Scientist: The starting design is a minibinder against temperature shock-inducible protein 1 from Naumovozyma dairenensis. How does it sit?

Target: MNAKIVTLLAATLASASAVSAEESPSTSDLMELNILLNDVSSNLKDYLTLAITPGSVFSKDNMPAGLIDLGVALANATDDSYTSLYKNVDFKAVDTLVTKLPWYSSRIEPTLSSILSLLES

Starting binder: DEEIDEKIDELEKELEELLEKLDKVDEAIEELEEEAEKDGGEDAEEILEIAKKLRRKIINKIIFLIFLFIVLRPSSKEKKQ

Here is the predicted structure of the unmutated complex.
């Protein structure tokens, strides 16, 4: 089912509207971030395993600026107000984190490719 | 220091307990979804909605604790202060 893809696309478009154009991240950056956040929420044990592994990509040393604050806000979210924090995120660091995840090629990159295809259509 | 290590151990235990609760809630939701598809499943649908809200709260707590764990853990490059 493509419900997850549609949901991620909708969240990306909503995020772009919420942060507006003045200093906003690109749609591609927001999409990658939303995919990461959804993957964390859907695969908590995988990310806990990384968090407890010293030197892993999902560790304090590699944590993108602003991502922890965003993740905490997401964890407490009852609406979409956490998307206002997207502008504080270091998206180059997010790209580095995402591409180094053990499941990047199996879960993350396919999702990103699918959403990019929808945006181009 | 030792106090931070104790907090980390407490977080790991709490995370394990919450993950077990999440597994049990997921099992209950699966059963409720099957019951909701049967005739007269309106009661199961109401309970299912409650269970999904509980599931979301547990997930949010786990996410919060995972990030707290990451913040509290000393980095391999942790400077002495």
């Amino acid at each position: 089912m493509n419900a997850k893809i549609v949901t991620l696309l909708a969240a990306t478009l909503a995020s772009a509207s919420a942060v507006s154009a003045e200093e906003s991240p690109s749609t591609s950056d927001l999409m990658e971030l939303n995919i990461l956040l959804n993957d964390v929420s859907s695969n908590l044990k995988d990310y806990l395993t990384l968090a407890i592994t010293p030197g892993s990509v999902f560790s304090k040393d590699n944590m993108p600026a602003g991502l922890i604050d965003l993740g905490v806000a997401l964890a407490n979210a009852t609406d979409d107000s956490y998307t206002s924090l997207y502008k504080n995120v270091d998206f180059k660091a997010v790209d580095t984190l995402v591409t180094k995840l053990p499941w990047y090629s199996s879960r993350i990159e396919p999702t990103l490719s699918s959403i990019l295809s929808l945006l181009e259509s | 220091d030792e106090e931070i290590d104790e907090k980390i151990d407490e977080l790991e235990k709490e995370l394990e307990e919450l993950l077990e609760k999440l597994d049990k809630v997921d099992e209950a939701i699966e059963e409720l979804e099957e019951e909701a598809e049967k005739d007269g499943g309106e009661d199961a649908e109401e309970i299912l909605e409650i269970a999904k809200k509980l599931r979301r709260k547990i997930i949010n707590k786990i996410i919060f604790l995972i990030f707290l764990f990451i913040v509290l853990r000393p980095s391999s490059k942790e400077k002495k202060q």

Colleague: Every structure and binding outcome here is computed, and nothing is measured. The binder's second helix lays Ile63, Phe64, Ile66, Phe67, Phe69 and Ile70 on a largely hydrophobic target surface that includes Leu44, Leu48, Ala51, Phe58, Ile68 and Val72. Binder Arg73 hydrogen-bonds to the target backbone, while the first helix adds Leu15, Leu19 and a salt bridge from Asp23 to target Lys45.

Scientist: What does the binder do with p.Phe64Tyr/p.Phe67Met?

Colleague: It is predicted to bind better, making this the best design so far. Tyr64 still rests on target Val72, and Met67 keeps target Phe58, Ile68, Gly71 and Val72. Flexible methionine may fit more comfortably than a rigid ring, but unchanged partners leave the gain unexplained.

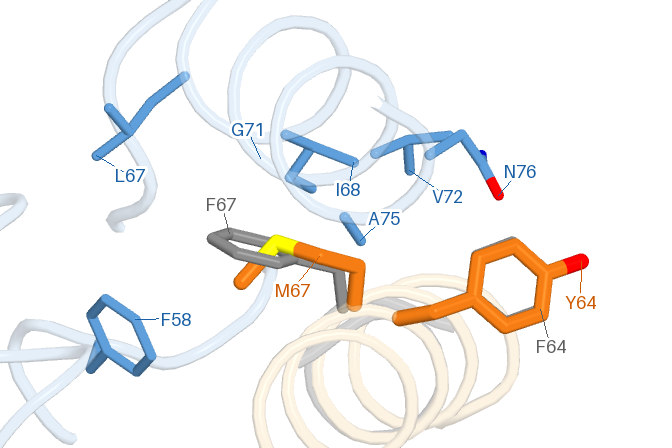
Binder p.Phe64Tyr/p.Phe67Met near target Phe58, Ile68 and Val72, with old side chains gray, new ones orange and target residues blue. Throughout, dashed lines are the polar contacts of just the one model drawn; the text goes by what most predictions agree on, which may be fewer bonds.

Scientist: And adding p.Glu16Tyr/p.Leu19Phe/p.Phe69Tyr/p.Ile70Ala?

Colleague: The modelled interface improves, and all four carry forward. On the first helix, Phe19 extends beyond target Lys45 to Leu44 and Leu48, while Tyr16 makes no lasting contact. Tyr69 keeps target Ala51 and Ile52. Ala70 gives up target Met63 but forms a backbone hydrogen bond with target Lys60. Broader coverage and a closer backbone approach could both contribute.

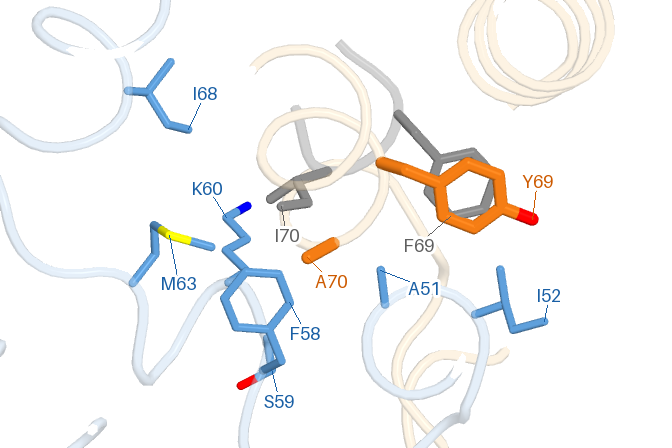
Binder p.Phe69Tyr/p.Ile70Ala near target Ala51, Ile52, Phe58 and Lys60.

Scientist: What about p.Lys61Glu/p.Ile66Ser/p.Ala70Ile/p.Arg73Leu?

Colleague: Predicted binding is far worse, with no reliable placement on the target. Binder Ile66 normally covers target Leu44, Tyr47, Leu48 and Phe58, which small, polar serine is unlikely to manage. Leucine also cannot supply Arg73's hydrogen bonds to the target backbone and Ser56. Neither loss is tested separately.

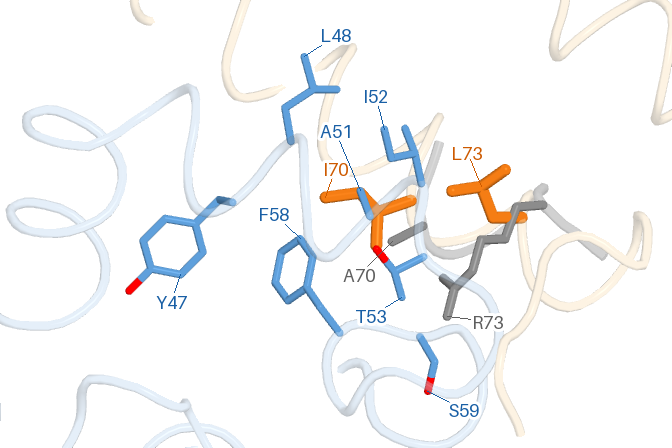
Binder p.Ala70Ile/p.Arg73Leu laid onto the earlier pose, near target Ala51, Ile52 and Phe58.

Scientist: Back on the best design so far, how does p.Leu15Phe/p.Ile59Val/p.Ser76Asn fare?

Colleague: It is predicted to impair binding. Phe15 rests on target Leu48, which leucine only grazes, Val59 keeps target Ser41 and Leu44, and Asn76 stays free. However, binder Arg73 loses its packing on target Ala51 and Ile52 and its bond to Ser56, perhaps because the binder shifts.

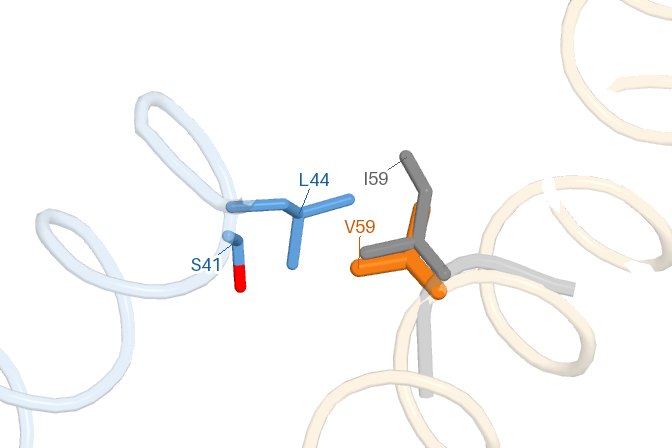
Binder p.Ile59Val beside target Ser41 and Leu44.

Scientist: Next, p.Lys61Gln/p.Tyr69His/p.Arg73Phe/p.Ser76Tyr?

Colleague: The modelled interface deteriorates sharply, leaving no dependable pose. Histidine offers target Ala51 and Ile52 a smaller, more polar ring than Tyr69, and phenylalanine removes Arg73's hydrogen-bonding group. Binder positions 61 and 76 contribute little contact beforehand, though any of the four mutations could matter.

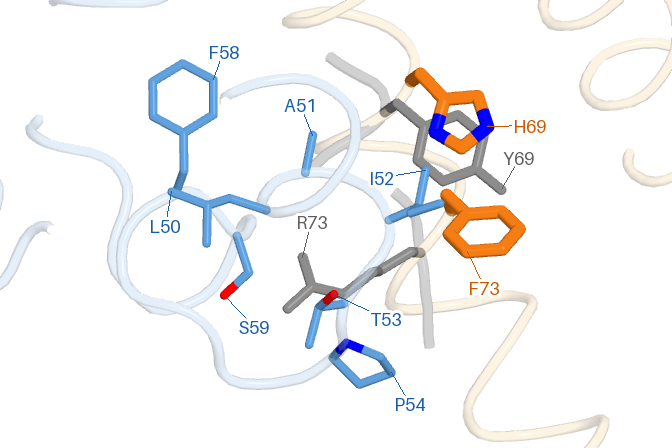
Binder p.Tyr69His/p.Arg73Phe near target Ala51, Ile52 and Phe58.

Scientist: What happens with p.Leu11Ile/p.Lys61Gln?

Colleague: Predicted binding is about the same, so neither is kept. Binder position 11 stays off the target, and Gln61 merely brushes target Ala75, as lysine does. Gln61 alone therefore seems unlikely to explain the previous trial.

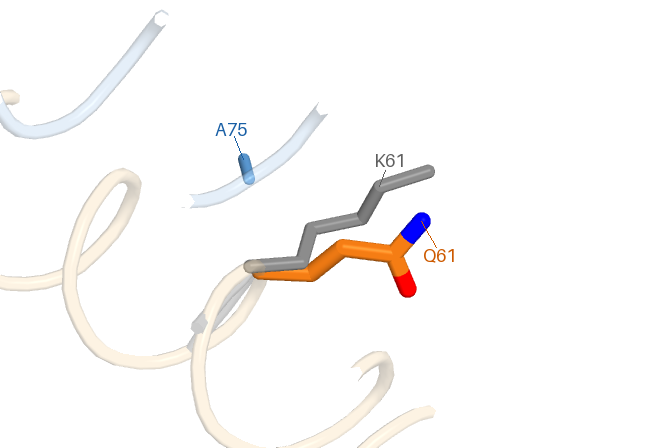
Binder p.Lys61Gln beside target Ala75.

Scientist: And p.Met67Asn/p.Ala70Tyr/p.Val71Gln/p.Arg73Gly?

Colleague: That variant is predicted to bind much worse and finds no convincing pose. Polar amides replace Met67 and Val71, which both touch the target's hydrophobic Met63 and Ile68. Tyrosine may crowd Ala70's place against target Ala51 and Phe58, and glycine removes the side chain at binder position 73 while tending to loosen helices.

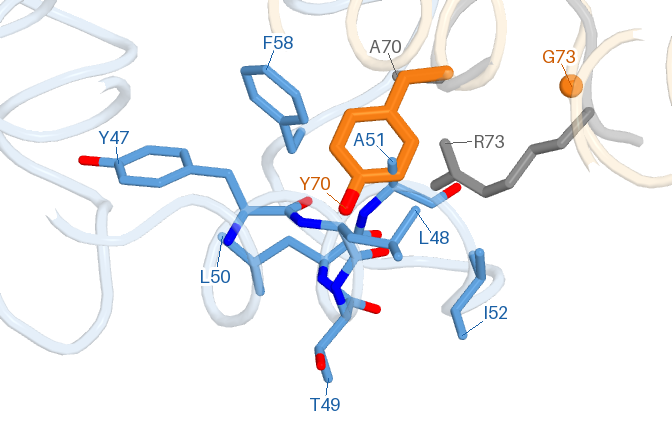
Binder p.Ala70Tyr/p.Arg73Gly laid onto the earlier pose, near target Ala51, Ile52 and Phe58.

Scientist: How about p.Ile4Leu/p.Tyr69Arg/p.Pro74Ser/p.Ser76Tyr?

Colleague: These are predicted to impair binding severely, and the pose becomes uncertain. Of the replaced residues, only Tyr69 has steady contacts, so putting a charge beside target Ala51 and Ile52 is a plausible cause. Yet Tyr76 also appears in the unfavorable His69 variant, so it remains a suspect.

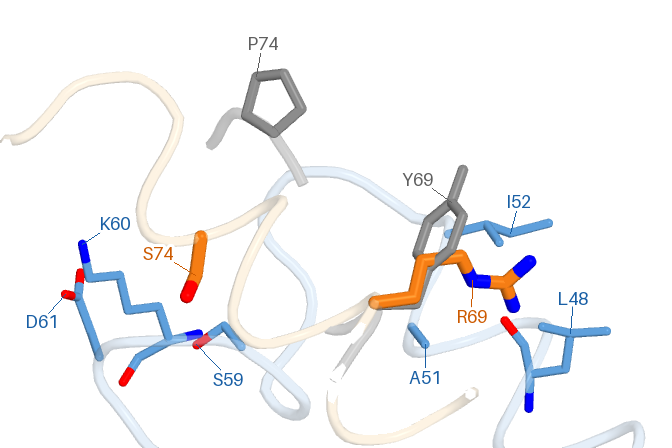
Binder p.Tyr69Arg/p.Pro74Ser laid onto the earlier pose, near target Ala51, Ile52 and Lys60.

Scientist: What comes of p.Ile63Met/p.Arg73Phe/p.Pro74Ser/p.Lys79Ala?

Colleague: The modelled interface improves, giving a new best design so far. Binder Met63 keeps target Val40 and trades Ser41 for hydrophobic Leu37. Ser74 touches target Ser59 and hydrogen-bonds to the backbone of target Lys60, where proline has no steady contact. Ala79 stays free. Phe73 rests on target Ile52 without arginine's hydrogen bonds, so those are dispensable here, possibly because Ser74 supplies another anchor.

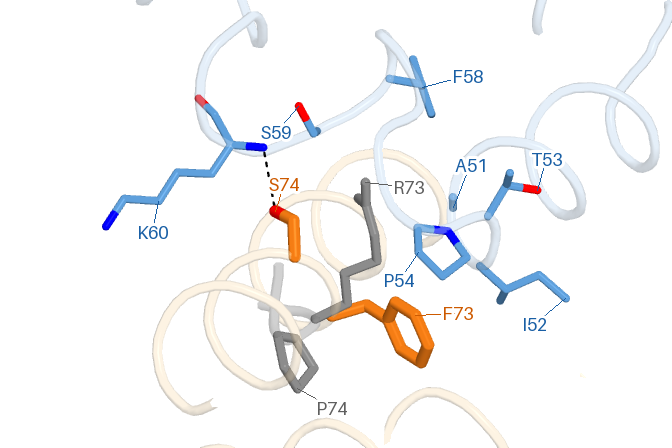
Binder p.Arg73Phe/p.Pro74Ser near target Ile52, Ser59 and Lys60.

Scientist: Building on that, p.Leu11Ile/p.Leu72Thr?

Colleague: Predicted binding hardly changes, and neither is retained. Neither position engages the target before or after, and binder Met67 loses its contact with target Val40 without apparent cost.

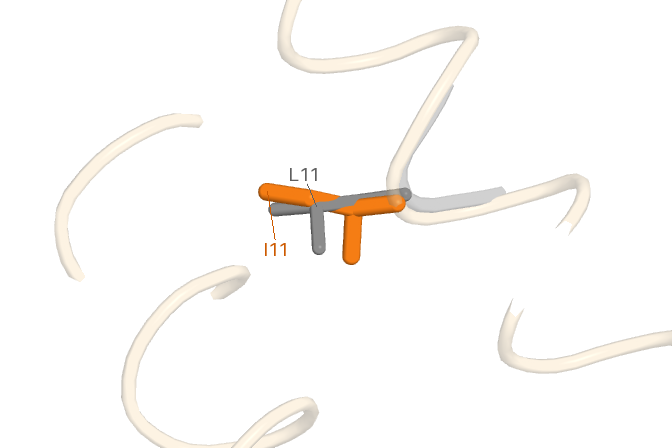
Binder p.Leu11Ile, with no target residue near enough to draw.

Scientist: And p.Glu45Lys/p.Lys53Arg?

Colleague: The modelled interface holds steady, so the best design so far stands. Both second-helix positions lie clear of the target, which probably explains why even a charge reversal matters little.

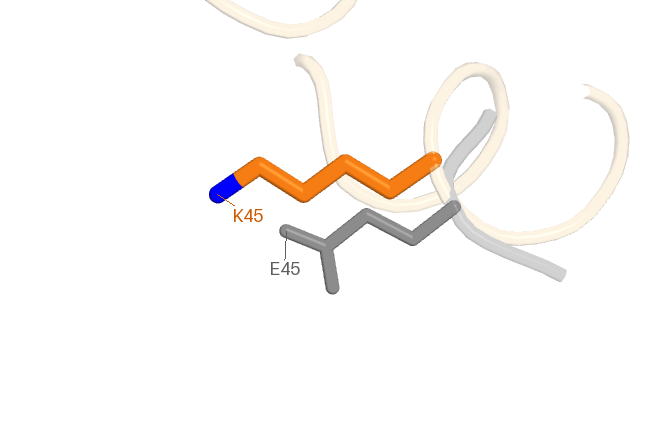
Binder p.Glu45Lys, with no target residue near enough to draw.

Scientist: What does p.Ile66Ala/p.Met67Leu/p.Ala70Val/p.Phe73Gln do?

Colleague: The binder is predicted to bind far worse, with no trustworthy pose. Alanine cannot span Ile66's hydrophobic patch, and branched leucine may fit poorly where Met67 meets target Val40, Met63, Leu67 and Ile68. Val70 adds bulk, and Gln73 replaces a ring on target Ile52. Shrinking binder position 66 again accompanies a lost pose, though never in isolation.

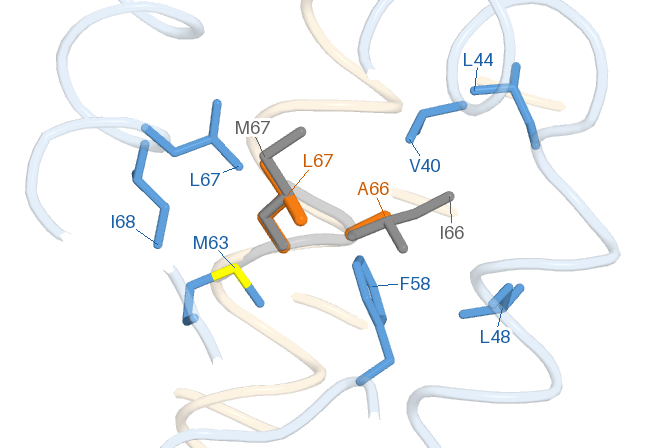
Binder p.Ile66Ala/p.Met67Leu laid onto the earlier pose, near target Leu44, Leu48, Phe58 and Ile68.

Scientist: What about p.Glu49Arg/p.Ser75Asp?

Colleague: Predicted binding stays roughly level, and neither is adopted. Arg49 makes no steady contact. Asp75 forms a salt bridge with target Lys60, which serine only skims, but an exposed ion pair may gain little over contact with water.

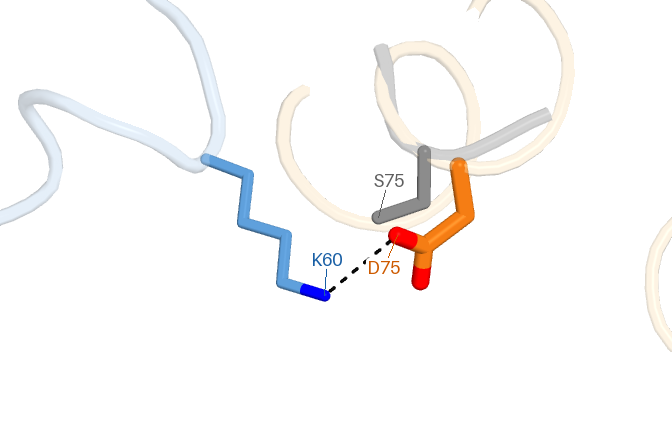
Binder p.Ser75Asp beside target Lys60.

Scientist: And p.Phe19Leu/p.Asn60Phe/p.Lys61Gln/p.Tyr64Lys?

Colleague: The modelled interface deteriorates greatly, and no firm placement emerges. Charged lysine replaces Tyr64's ring over target Gly71, Val72 and Ala75, probably a poor match for that nonpolar stretch. Phenylalanine may crowd Asn60's spot against target Ala75, and binder position 19 loses its ring over target Leu44 and Lys45. The causes cannot be separated.

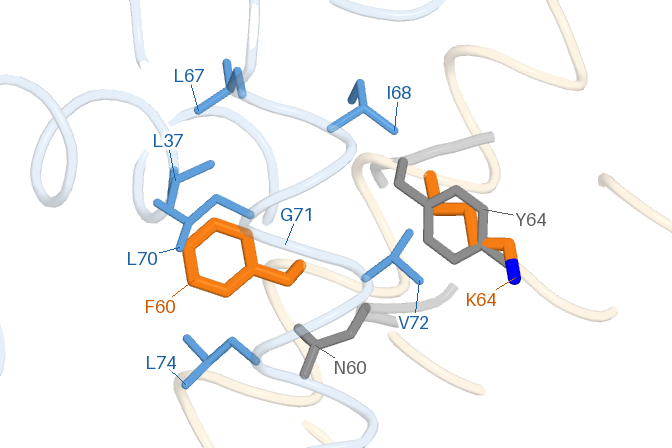
Binder p.Asn60Phe/p.Tyr64Lys near target Gly71, Val72 and Leu74.

Scientist: How does p.Phe73Ile/p.Ser75Asp/p.Lys77Leu turn out?

Colleague: It is predicted to improve binding and becomes the best design so far. Ile73 leaves target Ile52 and only grazes Ala51, Asp75 pairs with target Lys60, and Leu77 stays free. Target Phe58 now meets binder Met67 instead of Ile66. Asp75 brings no clear gain alongside Arg49, so the other mutations or the combination may matter, perhaps by reseating the helix.

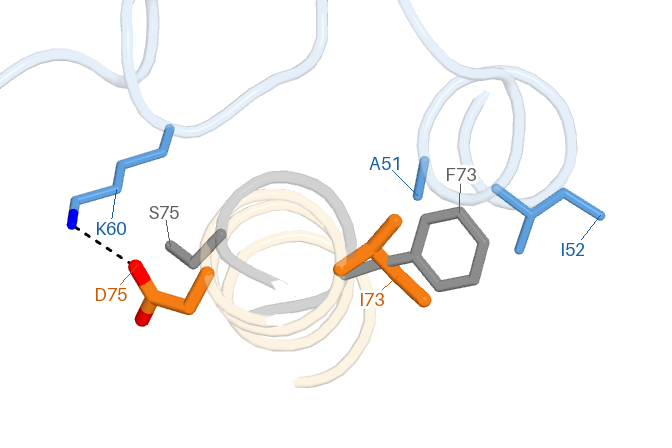
Binder p.Phe73Ile/p.Ser75Asp near target Ala51, Ile52 and Lys60.

Scientist: From there, p.Phe19Leu/p.Lys61Gln/p.Ile73Phe?

Colleague: That design is predicted to bind worse and is set aside. Leu19 loses target Leu44 and Lys45, barely reaching Leu48, while Gln61 still brushes target Ala75. Phe73 gains target Ile52 and Pro54, but binder Tyr69 trades target Leu48 for Ala51, and the salt bridge from binder Glu78 to target Lys60 disappears. The losses plausibly outweigh the new packing.

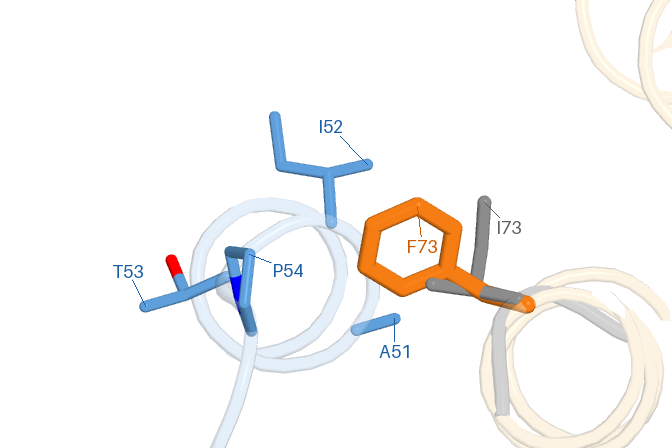
Binder p.Ile73Phe near target Ala51, Ile52 and Pro54.

Scientist: Which design is best overall?

Colleague: The one completed by p.Phe73Ile/p.Ser75Asp/p.Lys77Leu. It is predicted to bind far better than the starting design, with a confidently modelled interface.

Final binder: DEEIDEKIDELEKELYELFEKLDKVDEAIEELEEEAEKDGGEDAEEILEIAKKLRRKIINKIMYLIMLYAVLISDSLEAKQ

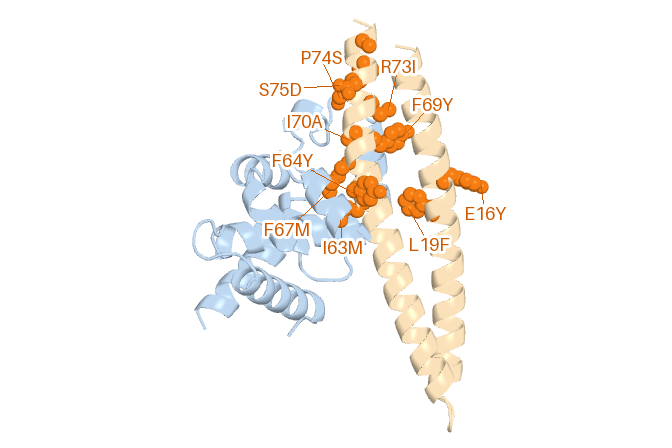
The whole final complex, with the target pale blue, the binder pale orange and side chains that differ from the start as orange spheres.

Scientist: So what does this target want from a binder?

Colleague: The predictions favor a helix with a continuous hydrophobic face, though grouped mutations make individual preferences tentative. Binder Ile59, Ile62 and Ile66 cover target Leu44, helped by Phe19 from the first helix. Flexible methionines at binder positions 63 and 67 suit target Leu37 and Val40, and target Phe58, Met63, Leu67 and Ile68, respectively. Aromatic Tyr64 and Tyr69 cover target Val72 and Ile52, while small Ala70 fits against target Ala51 and Phe58, with nonpolar Val71 alongside.

At the polar edge, the favored design gathers around target Lys60, with Ser74 bonding to its backbone and Asp75 and Glu78 pairing with its charge, although Glu78 also lies near the target's like-charged Asp61. Binder position 73 does not require arginine, and substitutions at 11, 45, 49, 53 and 72 make little predicted difference. The predictions argue against shrinking binder positions 19 or 66, putting charged or strongly polar side chains at 64, 67, 69 or 71, and enlarging Ala70.